User: What surface does this 89-residue minibinder cover on its target, a bacterial RelE/StbE family mRNA interferase toxin?

Target: MKPKAITFDSVFEKHWHKYLKGLTGKQKEHLRERLAIFKEDAFDKRLKTHRLKGNLKEYYAFSISYSDRIVFKIIEEEVVYFVEIGDHDVCY

Starting binder: SEELEEEIEELKKELIELLKEGLKLIKDEKAKKKARKEAKKAIKSGSAEAKSRAARDMAKLIKGKDKKKYIEKLGPLQYPQMILLIDSN

The predicted pose of the binder on its target:
Amino acid sequence: MKPKAITFDSVFEKHWHKYLKGLTGKQKEHLRERLAIFKEDAFDKRLKTHRLKGNLKEYYAFSISYSDRIVFKIIEEEVVYFVEIGDHDVCY
Amino acid sequence: SEELEEEIEELKKELIELLKEGLKLIKDEKAKKKARKEAKKAIKSGSAEAKSRAARDMAKLIKGKDKKKYIEKLGPLQYPQMILLIDSN
């Protein structure tokens, strides 16, 4: 699924800014590559995109590093809404 | 880099136009008046982030399939902003 649009709210925007501050140049480069893959296909096998469980069953997550992911939901048909970024403890 | 500054300025122009479009789509007159005030503040700020937040707030006030169309215009403007922040060093 190729997203028609990727959007987010103020909560994600704040967490995005904070997350970027902790990255090296190499980590930023890797993050950019992960997002480029996502923009072409949200379910690309390299991203390990999966649906969350329990109370979060309307959400998905894809890997942006060994320990970190972005949590998103799909609204309407092909609009992606980013909701969280971080490690397991932050996202779940 | 110097090219990123030009992209940011173009992004700001596009966000201003989207704010103007969004105001036309809000049917509730009380909500429209408030949204107009917030849009003016965001435009005066000079900040792409402030404009983007105002546009997202405005999307919450738009109903029906106008909302979907508005979000489809907004999303392409927000993603480049995310990417540009990665490159802001």
């Amino acid at each position: 699924m190729k997203p028609k649009a990727i959007t987010f709210d103020s909560v994600f925007e704040k967490h995005w800014h904070k997350y970027l501050k902790g990255l090296t140049g190499k980590q930023k480069e890797h993050l950019r590559e992960r997002l480029a893959i996502f923009k072409e296909d949200a379910f690309d096998k390299r991203l390990k995109t999966h649906r969350l469980k329990g109370n979060l069953k309307e959400y998905y997550a894809f890997s942006i590093s060994y320990s970190d992911r972005i949590v998103f939901k799909i609204i309407e048909e092909e609009v992606v809404y980013f909701v969280e970024i971080g490690d397991h403890d932050v996202c779940y | 880099s110097e090219e990123l500054e030009e992209e940011i300025e173009e992004l700001k122009k596009e966000l201003i136009e989207l704010l103007k479009e969004g105001l036309k789509l809000i049917k509730d007159e009380k909500a429209k008046k408030k949204a107009r005030k917030e849009a003016k503040k965001a435009i005066k700020s000079g900040s792409a982030e402030a404009k983007s937040r105002a546009a997202r707030d405005m999307a919450k006030l738009i109903k029906g399939k106008d909302k979907k169309k508005y979000i489809e215009k907004l999303g392409p403007l927000q993603y480049p902003q995310m990417i540009l922040l990665i490159d802001s060093n």

Reply: It covers a hydrophobic patch between the target's strands and helices, including Ile6, Phe8, Trp16 and Leu35, bordered by charged Glu13 and Arg32. The binder's fourth helix lies across the patch, while its third reaches Glu13. All structures and binding outcomes here are computed, with nothing measured.

User: Taking the best design so far as the baseline, what does Arg56Tyr+Ile86Glu do to the binder?

Reply: It is predicted to weaken binding. The variant has no reliable placement, but it removes a salt bridge to target Glu13 and puts a charge where isoleucine nestles against target Trp16, Leu20 and Leu31. Either could hurt.

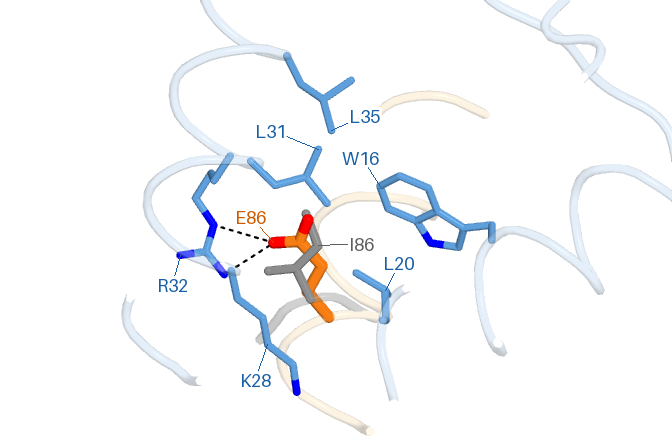
Ile86Glu near target Trp16, Leu20 and Leu31, with the old side chain gray, the new orange and target residues blue. Dashes in these pictures mark polar contacts in a single prediction; some don't hold up in repeat predictions, and the text doesn't count them.

User: What about Glu49Arg+Lys68Arg+Tyr79Phe?

Reply: Binding is predicted to weaken, so the starting design stays. In the baseline, Glu49 hydrogen-bonds to target His17, Lys68 meets target Glu76, and Tyr79 hydrogen-bonds to the backbone of target Leu35. Phenylalanine cannot make that last bond, but the variant's position is too uncertain to assign blame.

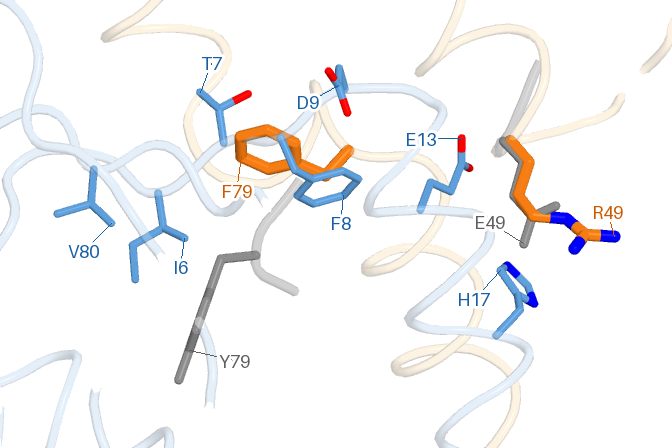
Tyr79Phe and Glu49Arg, overlaid on the earlier pose, near target Ile6, Glu13 and His17.

User: And Met82Leu+Leu85Asp?

Reply: This pair is predicted to strengthen binding greatly and becomes the baseline. Leu82 keeps methionine's contacts with target Phe8, Trp16 and Phe82, though not with Phe12. Asp85 stays against target Trp16 and His17 and adds a hydrogen bond to Trp16. That bond may help, but neither substitution is tested alone.

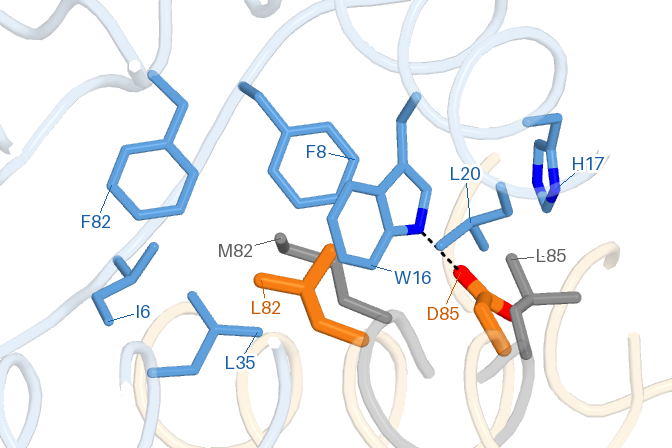
Met82Leu+Leu85Asp near target Phe8, Trp16, His17 and Phe82.

User: How does Ile16Thr+Tyr79Phe+Leu82Met fare?

Reply: It is predicted to weaken binding. The ring at 79 trades target Ala36 for Ile6, Met82 regains target Phe12, and binder Glu72 stops resting against target Lys4. These shifts explain little. Binder position 16 has no lasting target contact, so threonine there might act through the fold.

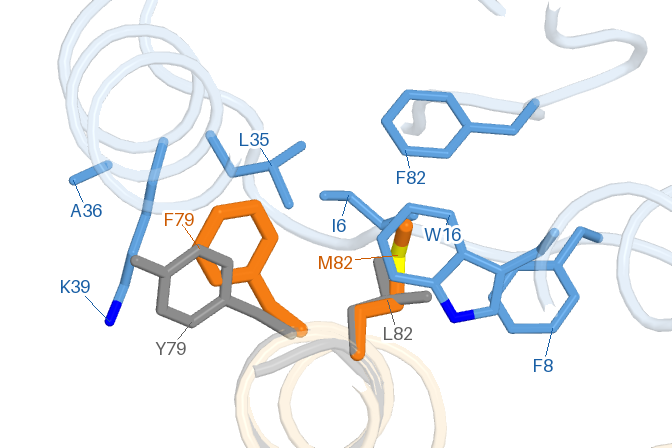
Leu82Met and Tyr79Phe near target Ile6, Trp16 and Leu35.

User: What happens with Arg56Phe+Lys68His?

Reply: Binding is predicted to weaken sharply, with no dependable docking. Lys68 only grazes target Glu76, whereas Arg56 pairs with target Glu13 and hydrogen-bonds to the backbone of target Phe8. Phenylalanine can do neither, making it the likelier cause.

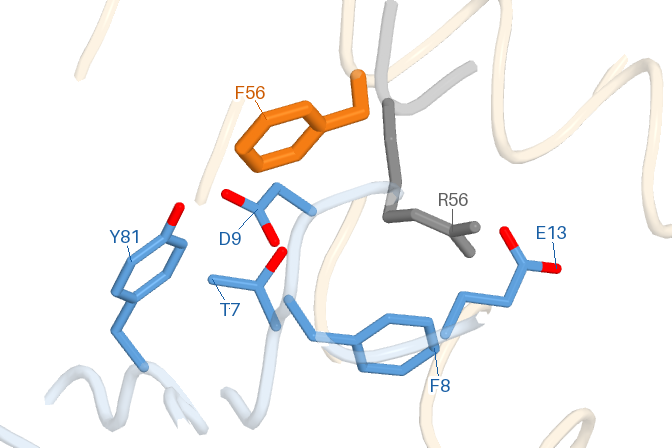
Arg56Phe near target Phe8, Asp9 and Glu13.

User: And Asp85Leu+Asp87Leu?

Reply: These substitutions are predicted to weaken binding. Both leucines still touch the target, but Asp85's hydrogen bond to target Trp16 and Asp87's salt bridge to target Arg32 disappear. Nonpolar contact apparently does not repay the combined loss.

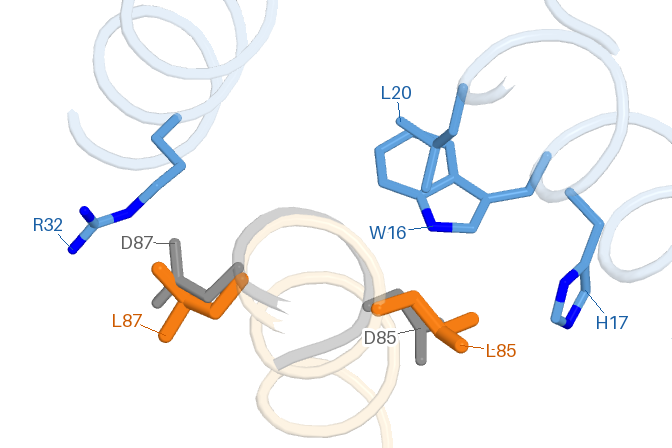
Asp85Leu+Asp87Leu near target Trp16, His17 and Arg32.

User: What does Glu49Ser+Asp85Ile do?

Reply: It is predicted to weaken binding considerably. Ser49 loses glutamate's hydrogen bond to target His17, while Ile85 reaches target Leu20 but gives up the bond to Trp16. Losing polar partners for both neighboring target residues may be the cost.

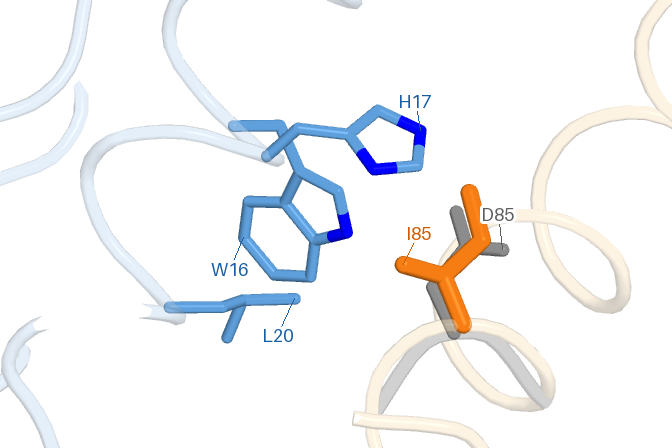
Asp85Ile near target Trp16, His17 and Leu20.

User: How about Arg56Tyr+Leu82Ile?

Reply: Predicted binding weakens greatly, and the variant's placement is unresolved. Arginine's pairing with target Glu13 is again removed. Isoleucine, branching closer to the backbone than leucine, may also fit poorly among target Phe8, Trp16 and Phe82.

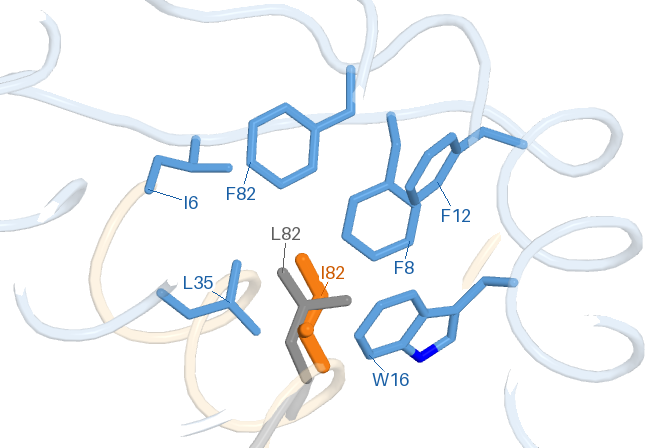
Leu82Ile near target Phe8, Trp16 and Phe82.

User: And Leu74Ser+Tyr79Val?

Reply: This variant is predicted to weaken binding markedly and yields no trustworthy complex. Leu74 only brushes target Thr7, but Tyr79 spans target Leu35, Ala36 and Lys39. Valine is probably too short to cover that surface, and both substitutions could loosen the binder's helix.

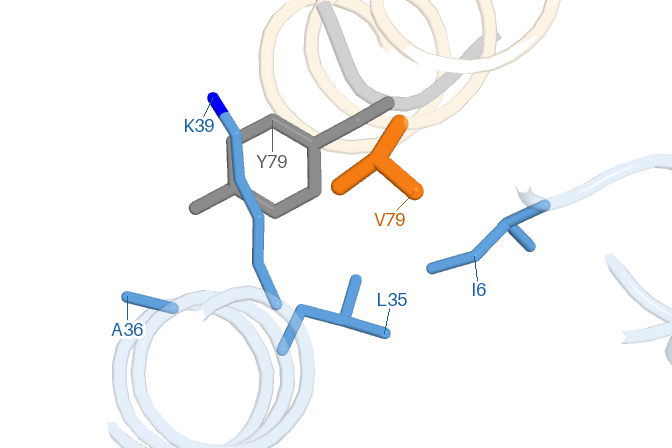
Tyr79Val near target Leu35, Ala36 and Lys39.

User: What comes of Lys68His+Asn89Leu?

Reply: Binding is predicted to weaken. His68, like lysine, scarcely reaches target Glu76. Leu89 adds contact with target His17 but loses asparagine's hydrogen bond to the backbone of target Leu20, which may help secure the binder's tail.

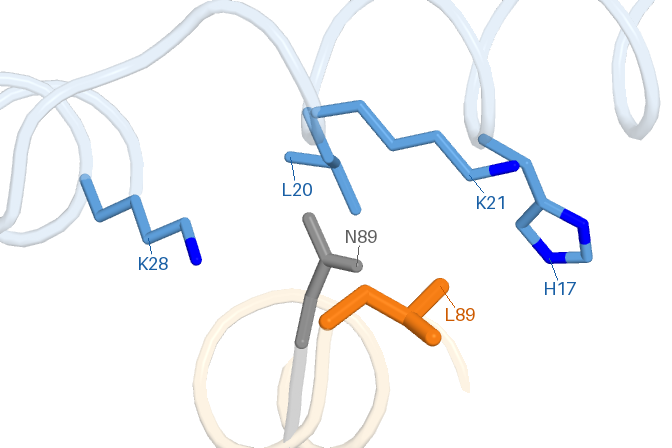
Asn89Leu near target His17, Leu20 and Lys28.

User: What about Leu82Phe+Asp85Tyr?

Reply: The pair is predicted to weaken binding severely. Both baseline residues touch target Trp16, so two larger rings might crowd it, although the modelled arrangement is too uncertain to confirm this.

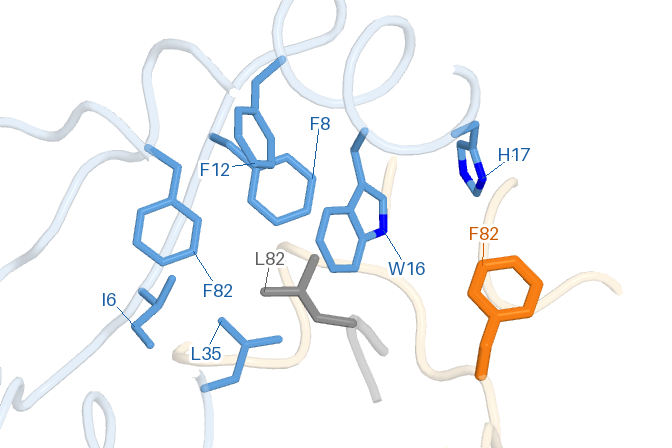
Leu82Phe, overlaid on the earlier pose, near target Phe8, Phe12 and Trp16.

User: And Tyr79Gly+Asp87Leu?

Reply: They are predicted to weaken binding substantially. Glycine leaves target Leu35, Ala36 and Lys39 without their covering ring, and Leu87 touches target Arg32 with no salt bridge. A new backbone hydrogen bond between binder Gly75 and target Ile6 apparently cannot compensate.

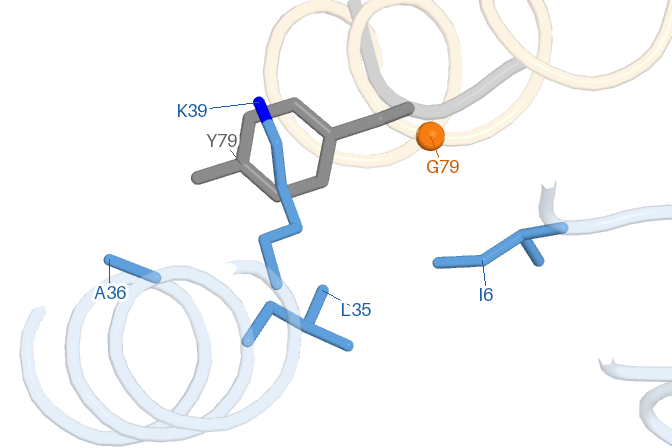
Tyr79Gly near target Ile6, Leu35 and Lys39.

User: How does Ile62Leu+Pro76Ile fare?

Reply: It is predicted to strengthen binding and is carried forward. Direct contacts do not explain why: position 62 still has no persistent partner, and 76 still skims target Lys4 and Ala5. Nearby, however, binder Gly75 and Gln78 gain hydrogen bonds to target Ile6 and Thr7, respectively. Removing proline may let the helix settle against that strand, though Leu62 could contribute.

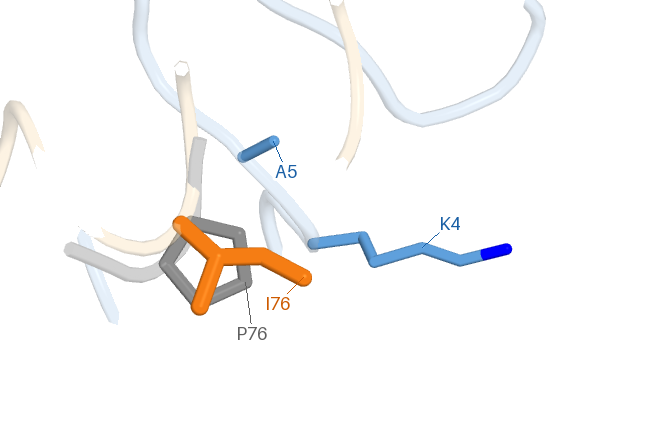
Pro76Ile near target Lys4 and Ala5.

User: What does Ala48Ile+Glu49Val+Tyr79Glu do to that baseline?

Reply: Binding is predicted to weaken greatly, with no clear bound arrangement. Binder positions 48 and 49 make little or no target contact in this baseline. Suspicion therefore falls on Glu79, a charge replacing the ring against target Ile6 and Leu35.

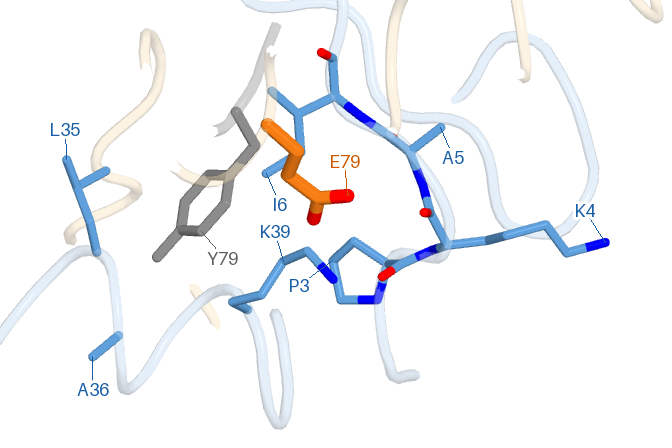
Tyr79Glu, overlaid on the earlier pose, near target Ile6, Leu35 and Lys39.

User: And Ile76Val+Leu82Phe+Asp85Glu?

Reply: This combination is predicted to weaken binding sharply. Positions 76 and 82 keep their partners. Glu85 retains the hydrogen bond to target Trp16, but its longer side chain brings negative charge close to target Glu13. Repulsion is plausible, as is crowding by the new ring.

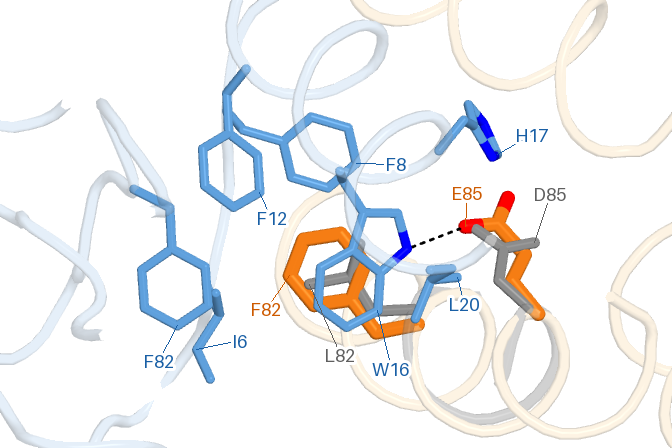
Leu82Phe and Asp85Glu near target Phe8, Trp16 and His17.

User: What about Tyr79Phe+Leu82Met+Asp85Leu?

Reply: It is predicted to strengthen binding and becomes the baseline. Phe79 still covers target Ile6, Leu35 and Lys39, without tyrosine's hydrogen bond. Met82 keeps the aromatic contacts and bonds through its backbone to target Trp16, while Leu85 touches only target His17. Each substitution also appears in an earlier losing variant, so the accompanying changes probably matter.

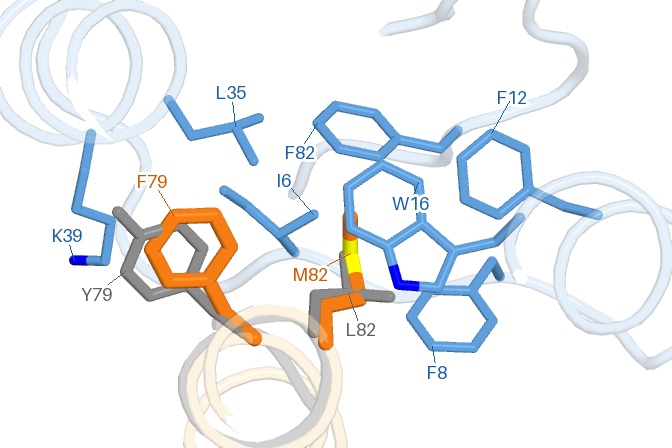
Leu82Met and Tyr79Phe near target Ile6, Phe8, Trp16 and Leu35.

User: And Glu49Val+Phe79Glu?

Reply: Predicted binding weakens steeply, and the binder cannot be placed reliably. Valine cannot keep the hydrogen bond to target His17, and glutamate probably suits target Ile6 and Leu35 poorly, despite Lys39 nearby.

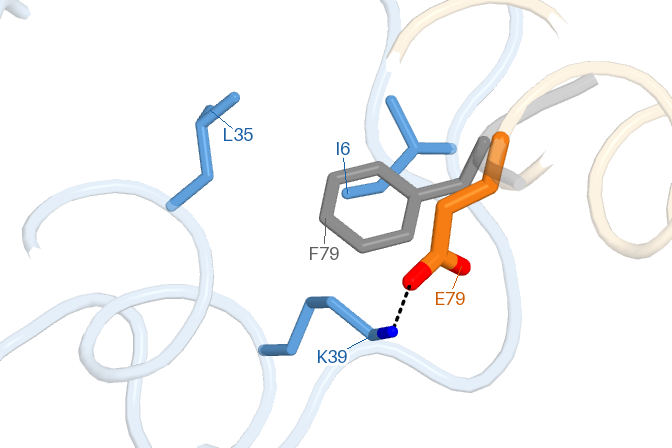
Phe79Glu near target Ile6, Leu35 and Lys39.

User: Which design is best overall?

Reply: The baseline reached with Tyr79Phe+Leu82Met+Asp85Leu, whose interface is confidently modelled. Positions 82 and 85 have reverted, so the net change is Ile62Leu+Pro76Ile+Tyr79Phe, predicted to strengthen binding greatly over the start.

Final binder: SEELEEEIEELKKELIELLKEGLKLIKDEKAKKKARKEAKKAIKSGSAEAKSRAARDMAKLLKGKDKKKYIEKLGILQFPQMILLIDSN

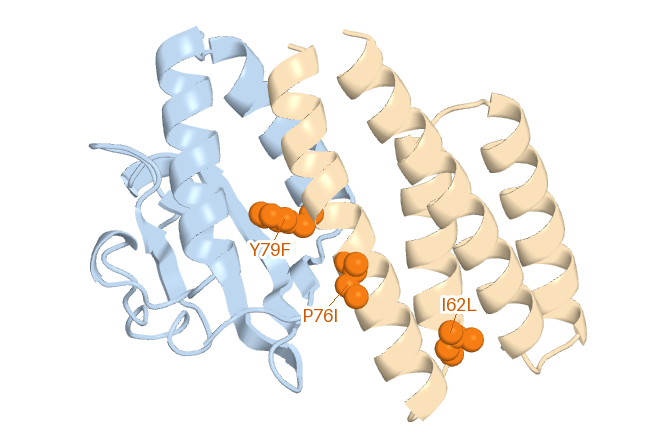
The final complex, with the target pale blue, the binder pale orange and side chains differing from the start as orange spheres.

User: What does this target want from a binder?

Reply: The predictions favor a hydrophobic helix face: an aromatic ring at binder position 79 against target Ile6 and Leu35, methionine or leucine at 82 among the target's aromatic rings, and isoleucine retained at 86. Position 85 takes leucine or aspartate depending on context, and Leu62 with Ile76 is favored over the original pair.

Around that face, they favor keeping polar partners: binder Arg53 and Arg56 with target Glu13, Glu49 with target His17, Asp87 with target Arg32, and Asn89 by target Leu20. They disfavor aromatics at 56, small or acidic residues at 79, phenylalanine or isoleucine at 82, and glutamate at 85 or 86, though each preference is inferred from substitutions made in combination.